Substitutions in a helical minibinder against TodT

The target was the response regulator protein TodT from Burkholderiaceae, possibly a single domain of it: MPVPAKIVCVIDDEPSVRRSTGALIRSLGWGAAFFSSAEGFMAHPSNSDYDCLICDIALEAISGVELLRQLRAAGLHTPCIFVTAHATPHCREEARQHGAVCILDKPVDPDDLVGWLSRVLNTAS

The starting design was a 63-residue minibinder: QFMRKLRRFLIVSRFVLLYLGELIEEQIKKMPEDPEGAAAAIEDAIKAALQTIKDFYNNFVKP

Predicted complex (target, then binder):
């Protein structure tokens, strides 16, 4: 039986970011899933099935950092890579406290993103 | 600096080729049998591909 492909979930309210990030993920041989909001992700019945999250911090109702806090409180330890255009020092510290893998500044350098994804997904095997 | 930009460009270029291949496969699966419907599906696929290339450039290449 073949090993299921790793699935990276992109949570970002900008469709262009979801399209380009998802396409980058798929070009590397991994699956991609998409959500436009934190609450949509949290309402999804299989939200524990992803191998890594790429999540924007500046989401509308529930921020990315608040999403991570809630996931950790529920016992979900999915690795999370944050992306951000302008996060306050408080948001950055809070993300680290909840165990974010890293925080990448927009516009995201694809070399950095690929490197972090490789580290997360290859060590999770 | 030049090597970093070249590497970024090569990563994006590889993605563009792979994604276009996937997009084409999806359109072939949905291709109408009639010539007019097939032409419309091809036009839609081209528009989607150009949008994705633009998104990649703007989000990963453009400073």

The target site included a helical stretch (S16, V17, R19, S20, T21, A23, L24, R26, S27 and L28), the loop residues P107, V108 and D109, and the adjoining helical residues P110, D111 and V114. All structures here were modeled, and the effects on binding were estimates that have not been tested experimentally.

Each step was compared with the reference, meaning the best design up to that point. The first reference was the starting design, which had no reliable placement on the target.

1. D55T+N59M replaced two polar residues on the binder's second helix, neither with assignable contacts. Predicted affinity decreased. The variant could not be placed reliably either, so no structural explanation was available, and the start remained the reference.

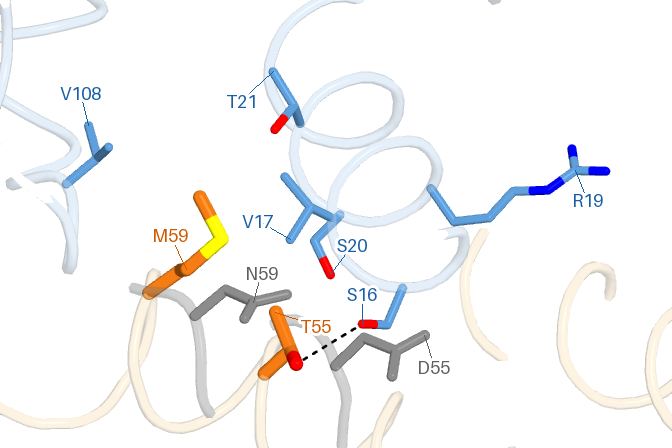
N59M and D55T near target S16, R19 and S20, with old side chains in gray, new ones in orange and target residues in blue. The close-ups each come from a single predicted structure, whose polar contacts are dashed; only those that persist from model to model count as bonds in the text.

2. R8P+F56W changed one residue on each binder helix, again with no known contacts to go on. The calculation disfavored the pair, and the binding mode stayed uncertain. Proline may have disrupted the first helix, but its effect could not be separated from that of the bulkier tryptophan.

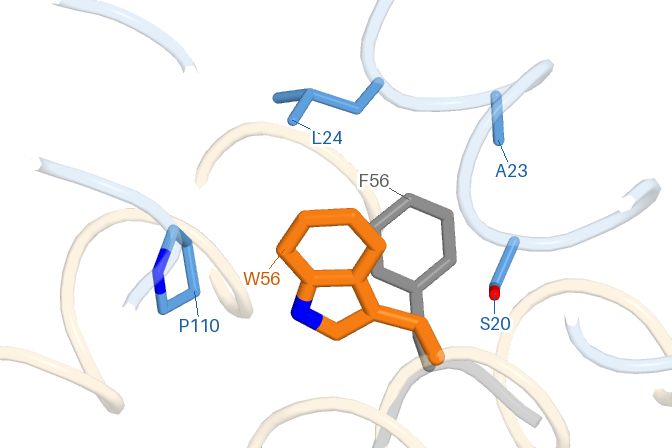
F56W beside target S20, A23, L24 and P110.

3. E22R+F56V reversed a charge on the binder's first helix and shrank a hydrophobic residue on the second, both without defined partners. Predicted affinity increased greatly, and this variant became the reference. The binder now had a credible placement, with its V56 against target S20 and its R22 making no lasting target contact. Valine may have fitted more easily, or arginine may have improved the binder's charge balance; neither was tested alone.

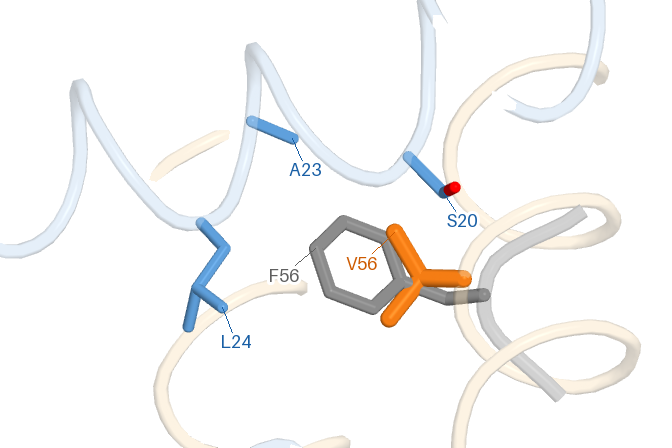
F56V with target S20, A23 and L24.

4. R4E+D55A altered binder R4, which formed salt bridges with target D109 and D111, and binder D55, which rested on target S16 and paired with R19. Computed binding went down sharply. The complex was no longer well defined, plausibly because charge pairs were lost on both helices and the new glutamate faced an acidic patch.

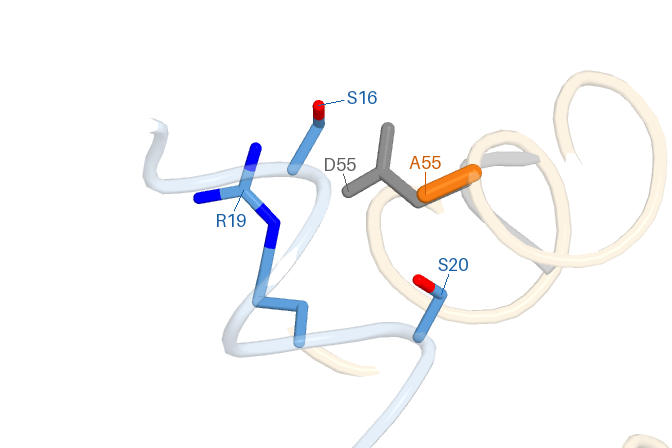
D55A near target S16, R19 and S20, with the variant superimposed on the reference pose.

5. R4G+T52S removed the binder arginine that paired with target D109 and D111 and trimmed a threonine that grazed target R19 and A23. The pair was strongly disfavored. Binder G4 held no contact, while S52 only brushed target R19. The missing salt bridges were a likely cause, perhaps compounded by glycine's poor helix propensity.

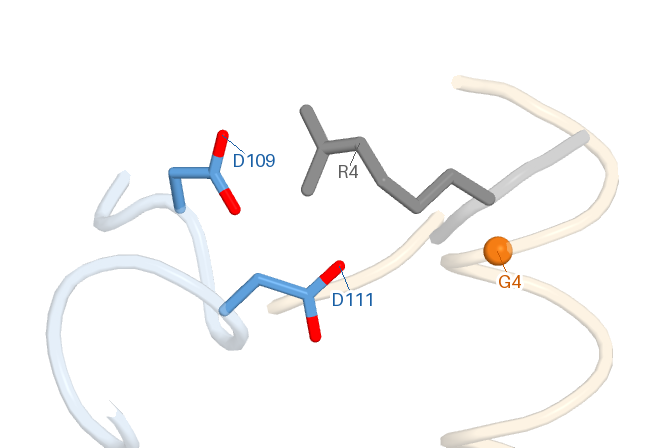
R4G opposite target D109 and D111.

6. V12M+Y19Q changed binder V12, which sat against target A23 and L24, and binder Y19, which had no consistent partner. This was predicted to diminish binding. Methionine met the same two target residues and glutamine engaged none, so the contacts did not explain the loss. A compact side chain may simply have suited that hydrophobic surface better.

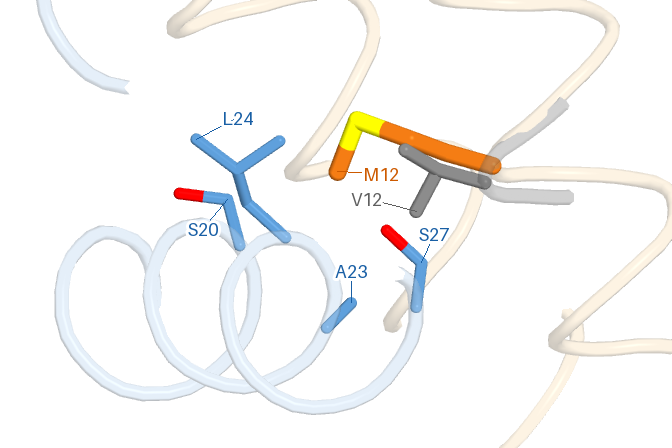
V12M among target S20, A23, L24 and S27.

7. Y19E+A48E put glutamates at two binder positions that had lacked stable target contacts. Computed binding went up, and both were carried forward with E22R+F56V as the new reference. Binder E19 lightly touched target R26, and binder E48 did the same with target R19. Neither formed a salt bridge, so the gain may have come from longer-range attraction to these arginines, with each substitution's share unknown.

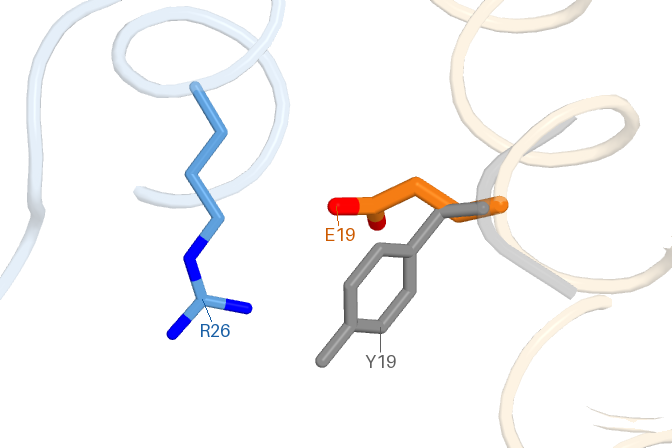
Y19E and target R26.

8. R4K+D55Y exchanged the binder arginine bridging to target D109 and D111 and the binder aspartate contacting target S16 and R19. Predicted affinity decreased steeply. Lysine only skimmed target D111, while tyrosine lay against S16, V17 and S20 with no salt bridge. Binder T52 gained packing on target R19 and S20, but binder Q51 left R19 and N59 lost its hydrogen bonds. The added packing apparently could not replace the polar interactions.

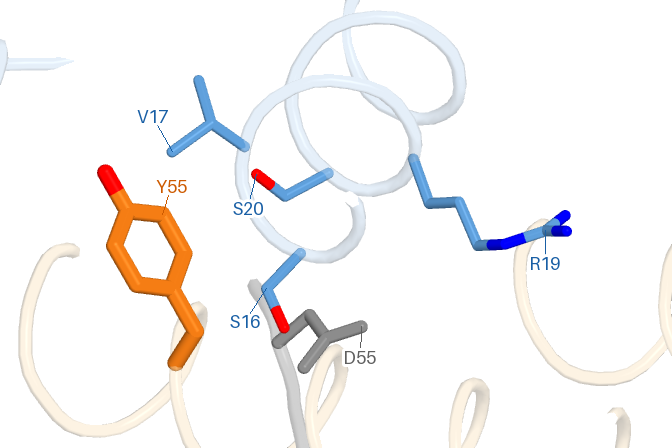
D55Y alongside target S16, V17, R19 and S20.

9. Q51S+D55L changed two binder residues at target R19: Q51 leaned on it, and D55 paired with its charge while touching S16. The calculation heavily disfavored this variant. Serine hydrogen-bonded to R19, leucine packed against S16 and R19, and binder E48 gained a salt bridge to R19. These replacements seemed a poor exchange for the original arrangement around the arginine.

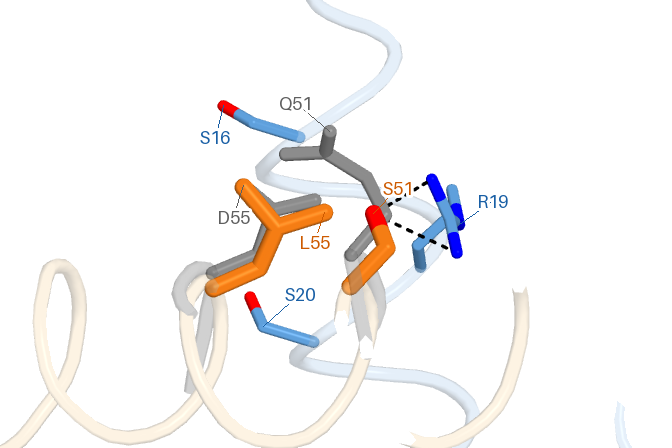
D55L and Q51S with target S16, R19 and S20.

10. F2Q+A40E replaced two nonpolar binder residues that had no persistent target contact. Computed binding dropped a long way. Neither new residue engaged the target, but the first helix's contacts changed: binder R4 and R8 lost their salt bridges to target D111, and R8 left target L24. Binder R7 paired with D111 instead, and binder I11 met target P110 and D111. An indirect effect on how the helices sat was plausible.

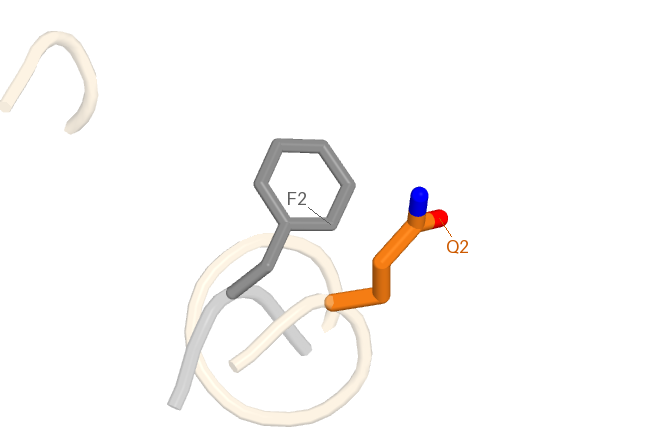
F2Q with the reference binder superimposed on the new pose and no target residue close enough to draw.

11. F15W+D55N enlarged the binder ring lying on target R26 and S27 and neutralized the aspartate at target S16 and R19. It was predicted to diminish binding greatly. Tryptophan kept the ring's contacts and added target A23. Asparagine still touched S16 but lost the salt bridge to R19, which paired with binder E48 instead. Losing the charge at binder position 55 was a likely cause, though tryptophan could have contributed.

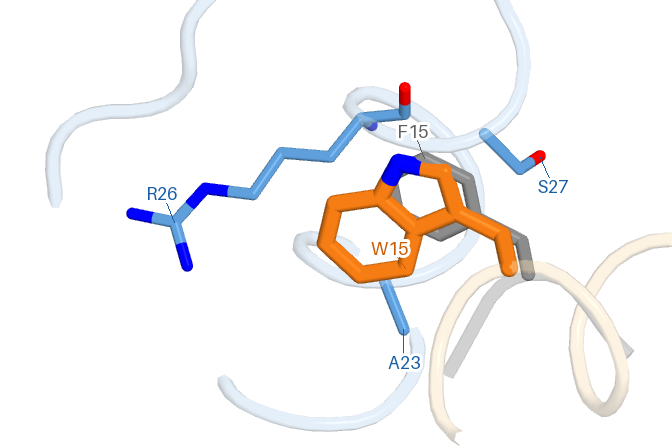
F15W next to target A23, R26 and S27.

12. S13T+A40E altered two binder positions without steady partners on the target. Predicted affinity decreased markedly, and no dependable binding mode remained. Direct contacts offered no explanation. A40E had also been part of step 10, which suggested that a charge there disturbed the binder's fold, although it was never tested alone.

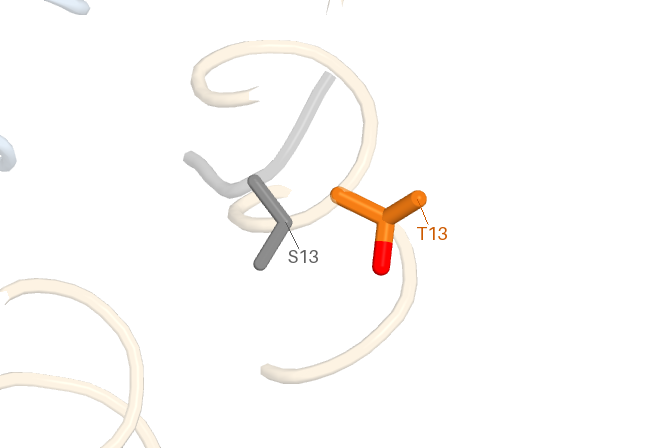
S13T with the variant overlaid on the reference pose and no target residue within drawing range.

13. F15M+N59D replaced the binder ring on target R26 and S27 and the binder asparagine that hydrogen-bonded to target S20 and the backbone of S16. The pair was strongly disfavored, and its placement became uncertain. Aspartate lacks asparagine's side-chain hydrogen-bond donor, which may have broken those links, while methionine may have covered R26 less well than a flat ring.

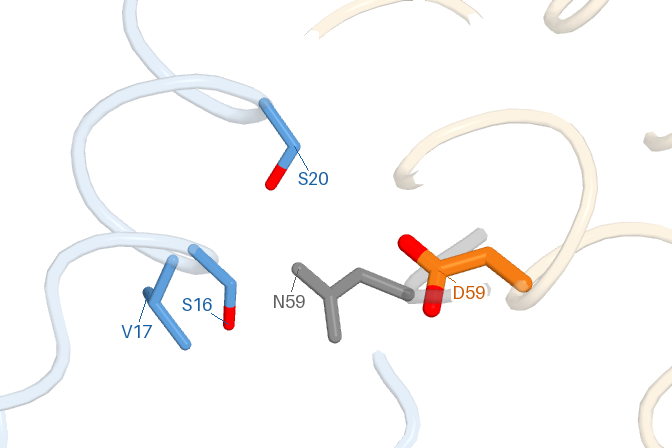
N59D near target S16, V17 and S20, with the variant overlaid on the reference pose.

14. Q51N+V56P changed the binder residues resting on target R19 and S20, respectively. Computed binding went far down, and the model could not settle on a complex. Proline probably distorted the binder's second helix amid its contacting residues, and the shorter asparagine may also have fallen short of R19.

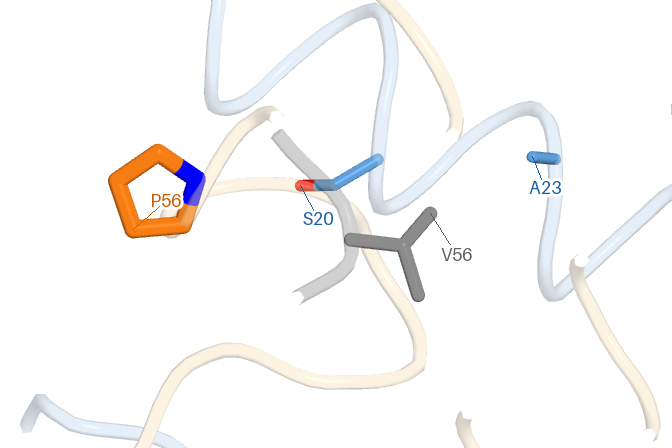
V56P by target S20 and A23, with the variant superimposed on the reference pose.

15. L10I+F60Y changed binder L10, which had no regular target contact, and F60, which nestled among target S20, T21, L24, V108 and P110. Predicted affinity was essentially unchanged, so the reference stayed. Tyrosine kept those contacts, reached target L113 and hydrogen-bonded to T21, while isoleucine remained unengaged. The new bond may only have repaid the cost of removing water from the hydroxyl.

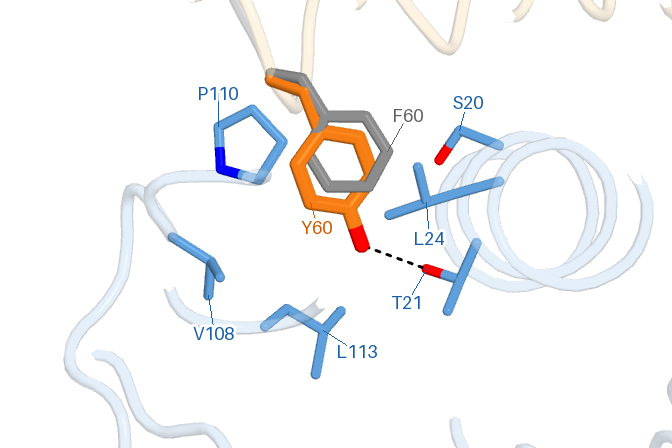
F60Y among target S20, T21, L24, V108, P110 and L113.

16. E48R+F60V reversed the binder charge that grazed target R19 and shrank the binder ring spanning target S20, T21, L24, V108 and P110. A large decrease in predicted affinity followed, with no trustworthy placement. Valine was probably too small to fill the ring's space, and the new arginine may have repelled R19.

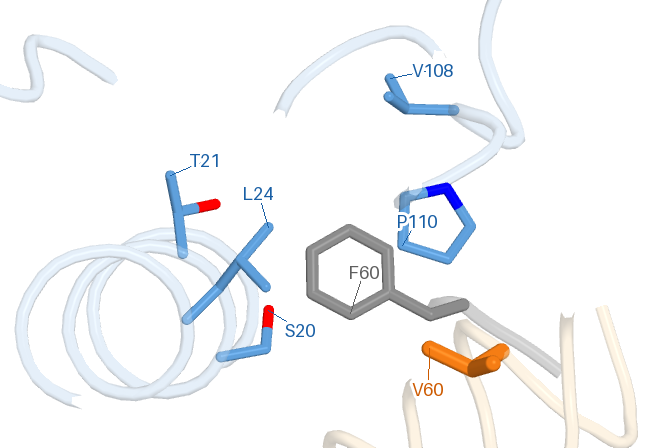
F60V with target S20, T21, L24, V108 and P110, the variant overlaid on the reference pose.

17. G21E+L50I changed one residue on each binder helix, neither in sustained contact with the target. Computed binding fell substantially. The new side chains also stayed off the target, but the binder shifted. Its R4 lost both salt bridges, its R8 left target L24 and paired with D109, and its I11 met target P110. Altered packing within the binder may have caused the move.

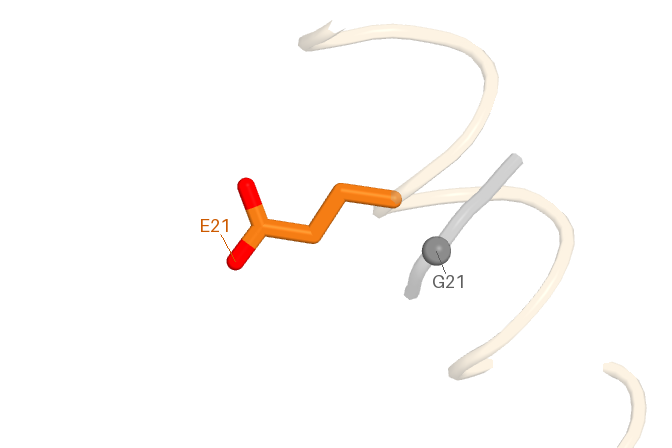
G21E with the reference binder overlaid on the new pose and no target residue near enough to show.

18. M31N+V56F replaced binder M31, which had no stable target contact, and restored phenylalanine where binder V56 touched target S20. The calculation was about neutral, and the reference was kept. Binder F56 contacted target S20 and L24, binder F60 traded L24 for target L113, and binder T52 settled against target R19. Phenylalanine thus seemed acceptable in this background, hinting that E22R mattered in step 3.

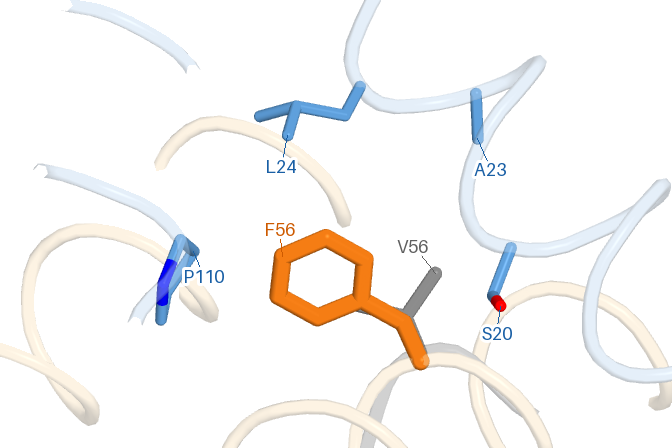
V56F beside target S20, A23, L24 and P110.

The best design overall came from step 7 and carried Y19E+E22R+A48E+F56V. Its predicted binding was far better than that of the start, and its interface was modeled with confidence.

Its sequence was: QFMRKLRRFLIVSRFVLLELGRLIEEQIKKMPEDPEGAAAAIEDAIKEALQTIKDVYNNFVKP

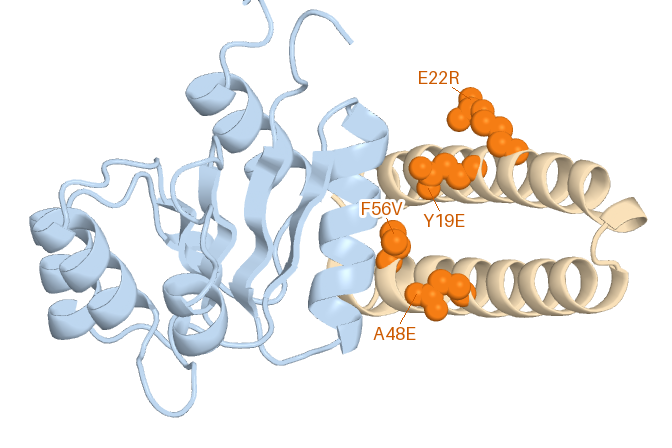
The whole final complex, with the target in pale blue, the binder in pale orange and the side chains that differ from the start as orange spheres.

Taken together, the predictions favored a binder with a hydrophobic center flanked by charges complementary to the target. Because substitutions came in pairs, the preferences at single positions were inferences. On the binder's first helix, the favored arrangement had arginine at position 4 for target D109 and D111, a compact V12 on target A23 and L24, and F15 across target R26 and S27. Binder R8 added a salt bridge to D111 and packing on L24 and P110, while binder K5, which was never varied, also rested on P110.

On the second helix, the calculations favored Q51 and a negatively charged D55 at target R19, the N59 amide for hydrogen bonds to target S16 and S20, and an aromatic ring at position 60, either phenylalanine or tyrosine. Binder position 56 accepted valine or phenylalanine. Glutamates at binder positions 19 and 48, near the target's arginines, were favored as a pair, and R22 accompanied the large predicted gain despite having no steady contact.

The predictions argued against replacing binder R4, D55 or N59, shrinking F60, or putting proline in either helix. They also disfavored the variants carrying G21E or A40E away from the interface, and new contacts did not make up for losing the established salt bridges and hydrogen bonds.